A tryptophan on a β-strand is the landmark of this site, with hydrophobic loop residues and an acidic helix nearby. The target is the [ribosomal protein bS18]-alanine N-acetyltransferase from Bacillota, and the binder is a 64-residue helical minibinder. All structures and binding changes here are computational predictions, not observations.

Target: MIFKEMKDTDLVRVLELEQACFKQPWLEKDCLYELNENPFSHGWILLDEDTIVGYAFLWETFEMAQLARIGVDPNLRKRGYGKELMMYLFDRAREVACEYMTLEVRASNEAALNLYQKMGFIQVNVSKSYYPDGEDAIVMTLAL

Starting binder and initial lead: MTREERKAIARKYLDDEQFALLDRMNDLQLRSLVKFYEENRKEKGEGDEEFEWLVAAMVAPYAR

In silico complex, binder last:
């Protein structure tokens, strides 16, 4: 397993994973904004045997790290890639002295909620009707 | 501090379009923004333009 900083040339595969992972995938312009225009955003890819199997966009805004996006190839789930990618992101945030990480997750996404809770995230809030279809987001934090 | 009190503090540095983006922030994100404001404003207001640029950059991702 190799972690690398995401580059524009990785986006063909990252966008394939976006479409496979999300009902409302980000568009190429959204990913390009994160890589080239958002000064707080860092894109990361996880490679296994030269194949991109996961990716993330992490915002580092002083004391707070935010997991803006994370995806793992749905055909390769339950192989520990999600956990490994998350642990890598914790290390990135710690290196720049972030004090905590936060994320939002669909209230209906029991698998993701369970994973985040096992990794030490705790629920701290609910953002009502956060998603376009009216679903609430659970806001979770992890002390770093 | 309440969410509305935090928005009132942030209002001082945002134009109307930027201010509207605060409604897309959860309470932790808004708290972090206001903490940044309070810490930087209390230290010394030199280069207010640079400070306003940073605040704008913190809200801009929510325009997507």
């Amino acid at each position: 397993m190799i972690f690398k900083e995401m580059k524009d040339t990785d986006l063909v595969r990252v966008l394939e994973l976006e479409q496979a992972c999300f009902k409302q995938p980000w568009l190429e312009k959204d990913c390009l904004y994160e890589l080239n225009e958002n000064p707080f955003s860092h894109g990361w890819i996880l490679l296994d045997e030269d194949t991109i199997v996961g990716y993330a966009f992490l915002w580092e805004t002083f004391e707070m790290a935010q997991l803006a996006r994370i995806g793992v190839d749905p055909n390769l789930r339950k192989r520990g890639y999600g956990k490994e990618l998350m642990m890598y992101l914790f290390d990135r945030a710690r290196e720049v002295a972030c004090e905590y990480m936060t994320l939002e997750v669909r209230a209906s996404n029991e698998a993701a909620l369970n994973l985040y809770q096992k990794m030490g995230f705790i629920q701290v809030n609910v953002s009502k009707s956060y998603y376009p279809d009216g679903e609430d987001a659970i806001v979770m934090t992890l002390a770093l | 501090m309440t969410r509305e009190e935090r928005k009132a503090i942030a209002r001082k540095y945002l134009d109307d379009e930027q201010f509207a983006l605060l409604d897309r922030m959860n309470d932790l994100q808004l708290r972090s923004l206001v903490k940044f404001y309070e810490e930087n404003r209390k230290e010394k207001g030199e280069g207010d333009e640079e400070f306003e640029w940073l605040v704008a950059a913190m809200v801009a991702p929510y325009a997507r």

Applied to the starting design, N26T is predicted to disfavor binding strongly. The binder's Asn26 sits in a loop, hydrogen-bonding to target Glu104 and resting against Val139. With threonine, the binder cannot be placed reliably, perhaps because the shorter, branched side chain cannot reach the glutamate. Asn26 stays.

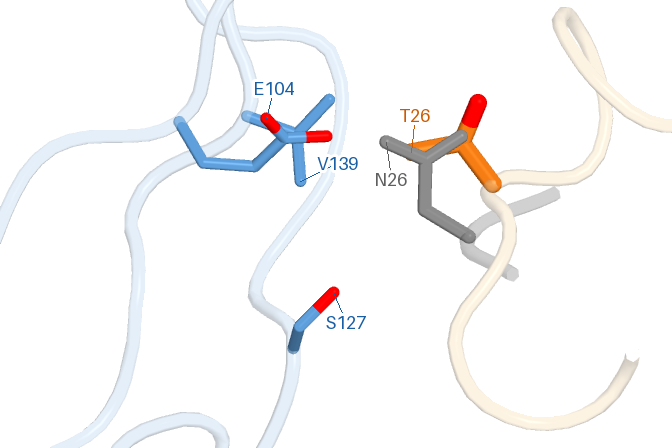
N26T with target Glu104, Ser127 and Val139, showing the old side chain in gray, the new one in orange and target residues in blue. The close-ups each come from a single predicted structure, whose polar contacts are dashed; the description keeps to bonds found in a majority of the models.

Carrying Q29R, the binder is expected to bind better than the current lead. On binder helix 3, Gln29 hydrogen-bonds to target Gln66 and Glu104. Arginine keeps the Gln66 bond, gives up Glu104 and lies against target Trp59, the landmark tryptophan, and Met64. Binder Asn26 also gains packing with Glu104. The longer side chain plausibly helps by covering hydrophobic surface while still offering a polar tip. This design becomes the lead.

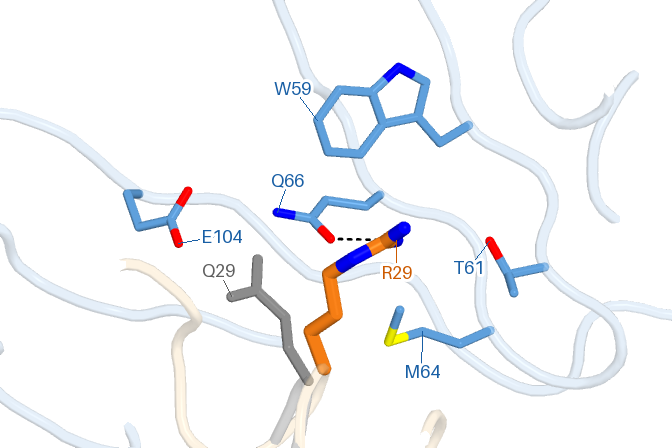
Q29R with target Trp59, Thr61, Met64, Gln66 and Glu104.

Following R64K, the modelled complex shows essentially unchanged binding. The binder's C-terminal Arg64 leans on target Trp26, forms salt bridges with Asp30 and Glu34, and hydrogen-bonds to the Asp30 backbone. Lysine keeps the packing and the Glu34 bridge but loses the polar links to Asp30. Elsewhere, binder Arg29 gains a hydrogen bond to target Thr61, and binder Pro61 meets target Tyr33, which may compensate. The lead keeps arginine.

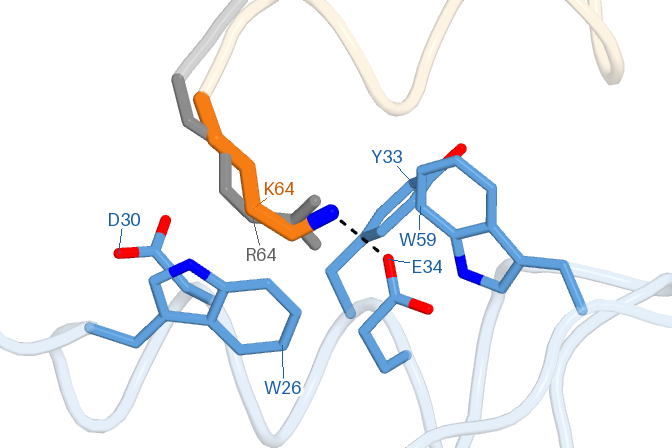
R64K with target Trp26, Asp30, Tyr33 and Glu34.

With A57Y, predicted binding goes down sharply. Ala57, on binder helix 4, tucks its methyl group against target Pro39 and Phe40. The tyrosine design yields no dependable bound structure, which suggests there is too little room for a ring between helix and loop. Alanine is retained.

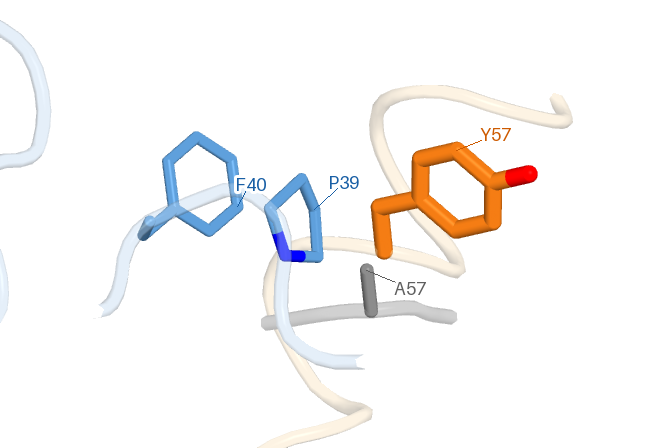
A57Y with target Pro39 and Phe40.

With R64E, affinity for the target is expected to decrease greatly. Binder Arg64 pairs with target Asp30 and Glu34, so glutamate would bring a negative charge to an already acidic patch. Repulsion is a reasonable inference, though the new complex is too uncertain to read contacts from. The substitution is dropped.

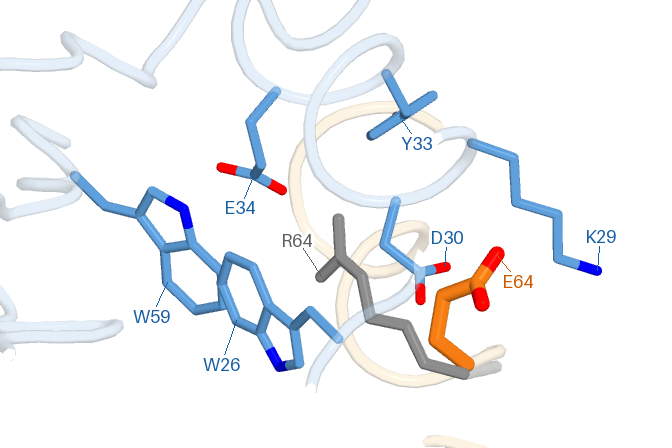
R64E laid onto the earlier design's pose, with target Trp26, Lys29, Asp30 and Glu34.

After R24K, the binder is predicted to hold on about as tightly as the current lead does. Arg24, on binder helix 2, only grazes target Tyr130, and lysine does the same. Exchanging positive side chains at the rim apparently matters little, and Arg24 remains.

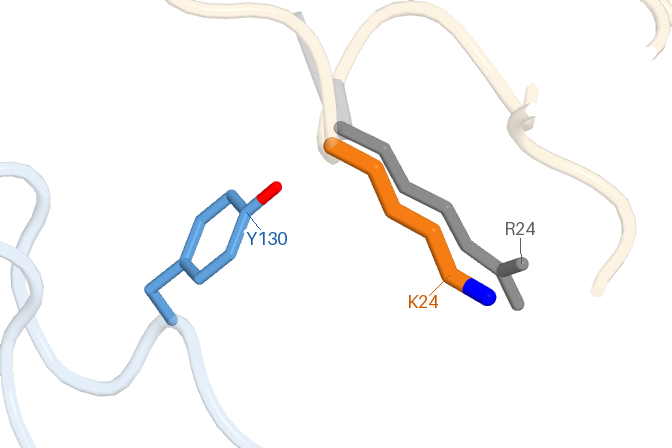
R24K with target Tyr130.

Applied to the current lead, Y62L heavily disfavors computed binding. Tyr62, on binder helix 4, sets its ring against target Trp59 and hydrogen-bonds to Gln66. Leucine is hydrophobic but offers neither a flat aromatic face nor a hydroxyl, and no convincing binding mode emerges. Either loss could be responsible, and the lead keeps tyrosine.

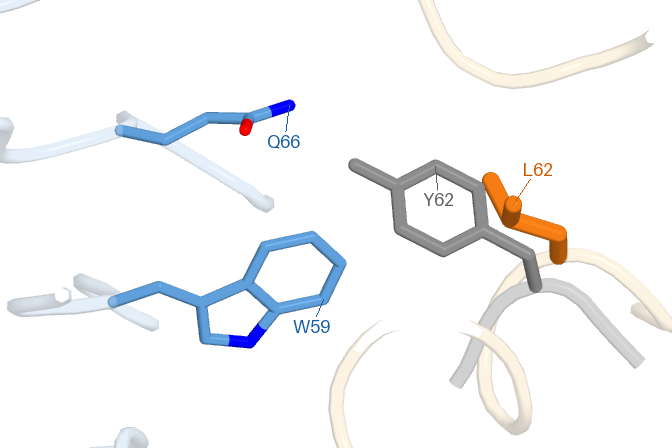
Y62L with target Trp59 and Gln66.

Carrying R64M, the binder is predicted to bind far worse than the current lead. Methionine could mimic the arginine's aliphatic stem against target Trp26, but it cannot form salt bridges with Asp30 or Glu34. The binder's placement becomes uncertain, suggesting that merely avoiding a negative charge is not enough. Arg64 stays.

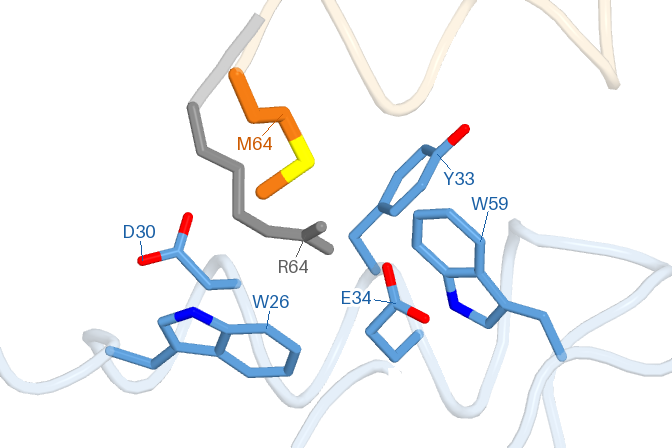
R64M with target Trp26, Asp30 and Glu34.

Following R29S, the modelled complex shows impaired binding. Serine at binder position 29 still hydrogen-bonds to target Gln66, but the arginine's packing against Trp59 and Met64 is gone. This suggests that the hydrogen bond is only part of what arginine contributes. Arg29 is kept.

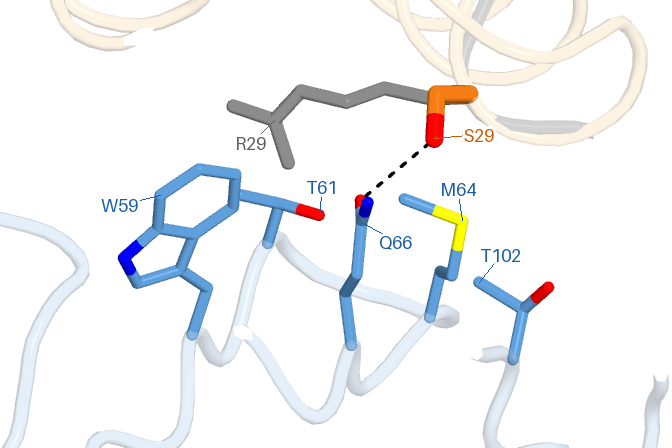
R29S with target Trp59, Met64 and Gln66.

What happens with R64L is that predicted binding falls steeply. Leucine puts a shorter, branched hydrocarbon where the binder's arginine reaches target Asp30 and Glu34, and no trustworthy bound arrangement results. As with methionine, the missing positive charge is the likely cause. The lead is unchanged.

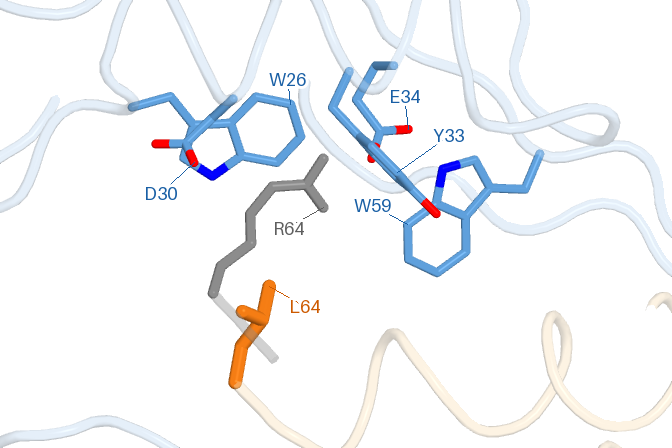
R64L with target Trp26, Asp30 and Glu34.

With A57M, affinity is expected to decrease. Methionine touches target Pro39 and Phe40 just as alanine does, but binder Arg64 loses its salt bridge and backbone hydrogen bond to target Asp30. The extra bulk may nudge helix 4 and the terminus beyond it, with flexible methionine accommodated more easily than tyrosine. Ala57 remains.

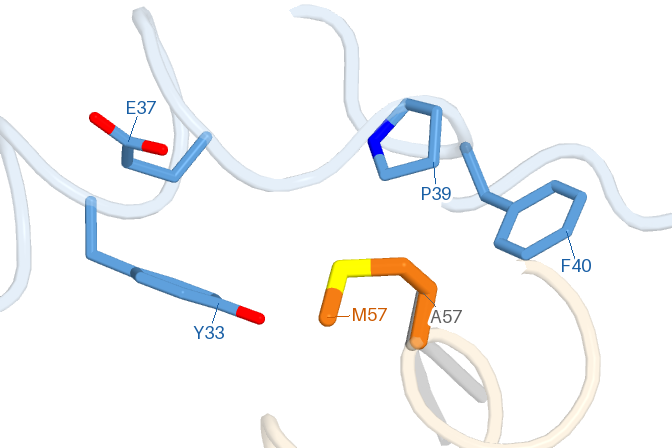
A57M with target Tyr33, Glu37, Pro39 and Phe40.

After R64F, the binder is predicted to hold on far more loosely than the current lead does. A phenyl ring could in principle stack on target Trp26, but it cannot replace the arginine's charge pairing with Asp30 and Glu34. The binder finds no well-defined position on the target, and arginine stays.

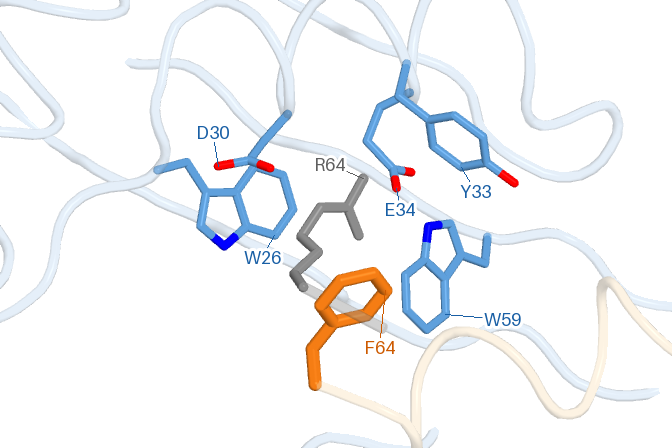
R64F with target Trp26, Asp30, Tyr33 and Glu34.

Applied to the current lead, R29I is predicted to disfavor binding. Isoleucine contacts target Met64, Gln66 and Thr102, but lacks the arginine's Trp59 contact and Gln66 hydrogen bond. Binder Leu28 picks up target Thr141, while binder Asn26 and Ser32 lose packing with target Glu104 and Met64, respectively, and binder Arg64 loses its bond to the target Asp30 backbone. Position 29 seems to need both reach and a polar end, so it remains arginine.

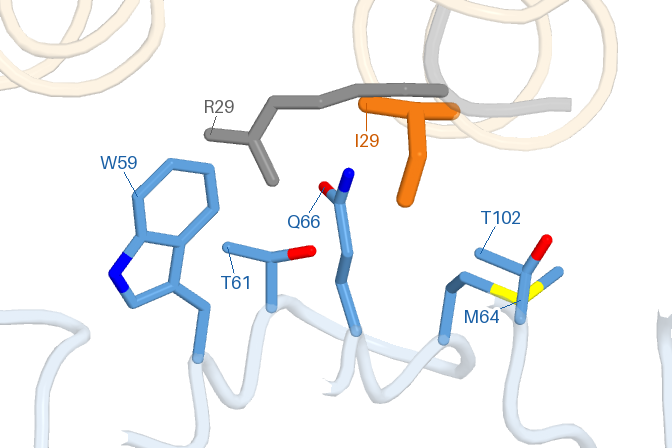
R29I with target Trp59, Met64, Gln66 and Thr102.

Carrying N26F, the binder is expected to bind much worse than the current lead. In the lead, binder Asn26 hydrogen-bonds to target Thr102 and Glu104 beside Val139. Phenylalanine's side chain cannot make those bonds, and the model gives no reliable complex. Taken with threonine, this points to a need for the amide's particular shape and polarity. Asn26 is retained.

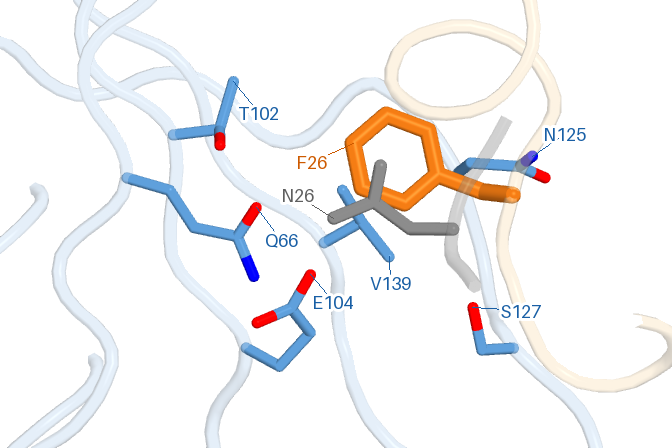
N26F with target Thr102, Glu104 and Val139.

Following W53Y, the modelled complex shows improved binding. Either ring at this position on binder helix 4 rests on target Pro39. Farther away, binder Arg29 gains a hydrogen bond to target Thr61, while binder Arg64 loses its bond to the target Asp30 backbone. These contacts do not clearly explain the gain. The design becomes the lead, carrying Q29R and W53Y.

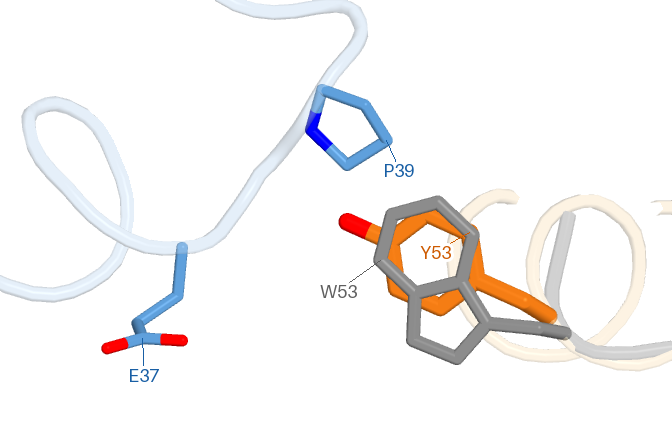
W53Y with target Glu37 and Pro39.

With Y53V, computed binding goes down. Binder Tyr53 lies against target Pro39, whereas valine makes no persistent contact with the target. Aromatic faces pair well with proline rings, and valine is probably too short to span the gap. Tyr53 stays.

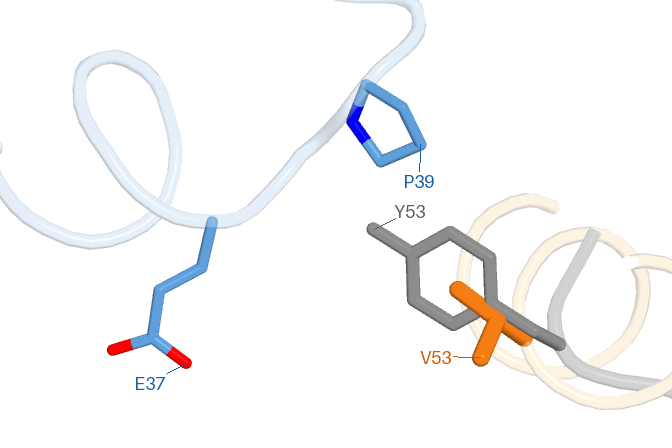
Y53V with target Glu37 and Pro39.

With S32F, affinity is expected to stay about where it is. Ser32, on binder helix 3, hydrogen-bonds to target Glu63 and touches Met64. Phenylalanine trades that bond for packing across target Thr61, Phe62, Glu63 and Met64. Binder Lys35 gains a salt bridge to Glu63 and binder Met58 reaches Phe62, but hydrogen bonds from binder Asp27 to target Asn125 and from binder Arg29 to target Thr61 disappear. Gains and losses appear to cancel, and the substitution is not carried forward.

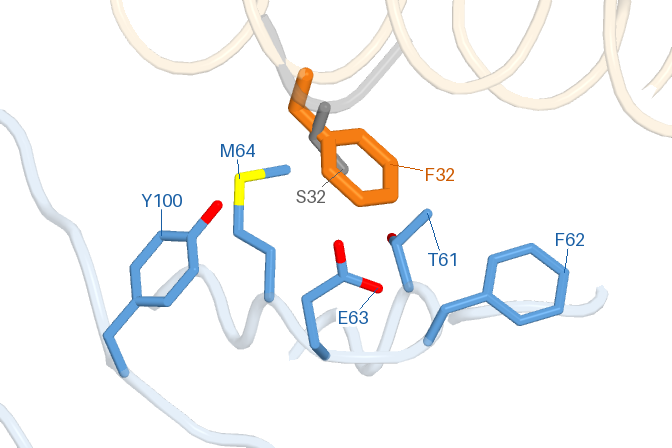
S32F with target Thr61, Phe62, Glu63 and Met64.

After S32N, the binder is predicted to hold on more tightly than the current lead does. Asparagine preserves the serine's contacts with target Glu63 and Met64 and adds hydrogen bonds to the side chain and backbone of Thr61. Binder Lys35 settles against Glu63, although binder Arg29 loses its bond to target Gln66. The amide, both donor and acceptor, probably suits the polar groups where this strand turns into a loop. This design takes the lead.

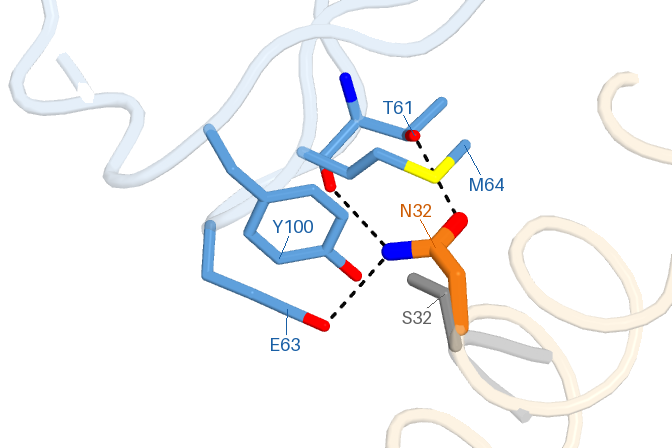
S32N with target Thr61, Glu63, Met64 and Tyr100.

Applied to the current lead, A56S is predicted to be roughly binding-neutral. Position 56 is on binder helix 4, next to the closely fitted Ala57, yet neither alanine nor serine engages the target consistently. The added hydroxyl has no evident partner there, so Ala56 stays.

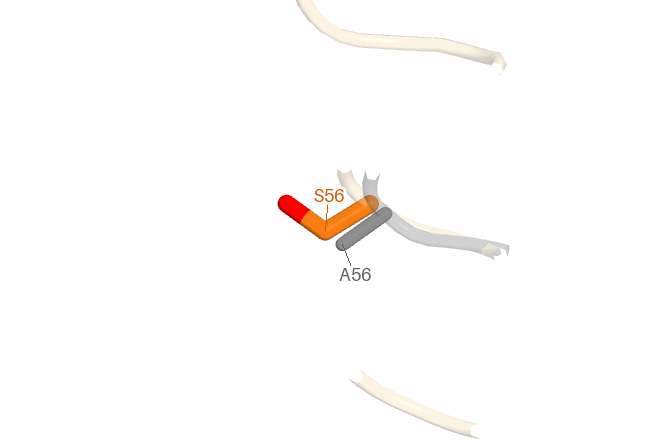
A56S, with no target residue close enough to be drawn.

The best design overall combines Q29R, S32N and W53Y, and is predicted to bind far better than the start, with a confidently modelled interface.

Final binder: MTREERKAIARKYLDDEQFALLDRMNDLRLRNLVKFYEENRKEKGEGDEEFEYLVAAMVAPYAR

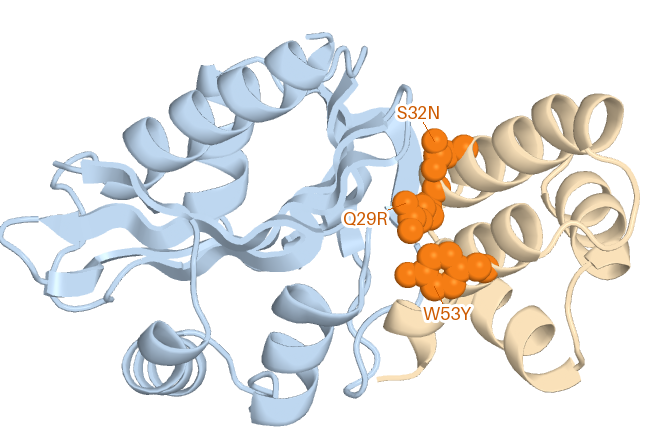
The whole final complex, with the target in pale blue, the binder in pale orange and the side chains changed by Q29R, S32N and W53Y as orange spheres.

For this target, the predictions favor well-matched polar groups along the strands. On the binder, that means Asn26 for target Glu104, the long Arg29 for target Thr61 and Met64, and Asn32 for target Thr61 and Glu63. On helix 4 they favor an aromatic at 53, preferably tyrosine, over target Pro39, a small alanine at 57 against target Pro39 and Phe40, and Tyr62 for target Trp59 and Gln66. Binder Phe36, Leu54, Met58 and Pro61 add hydrophobic packing, though no substitution tests them. Position 64 needs a positive charge facing target Asp30 and Glu34, with arginine and lysine performing alike.

The predictions argue against neutral or acidic residues at binder position 64, added bulk at 57, shorter side chains at 29, aliphatic replacements at 53 or 62, and loss of the amide at 26. Positions 24 and 56 appear to tolerate conservative changes.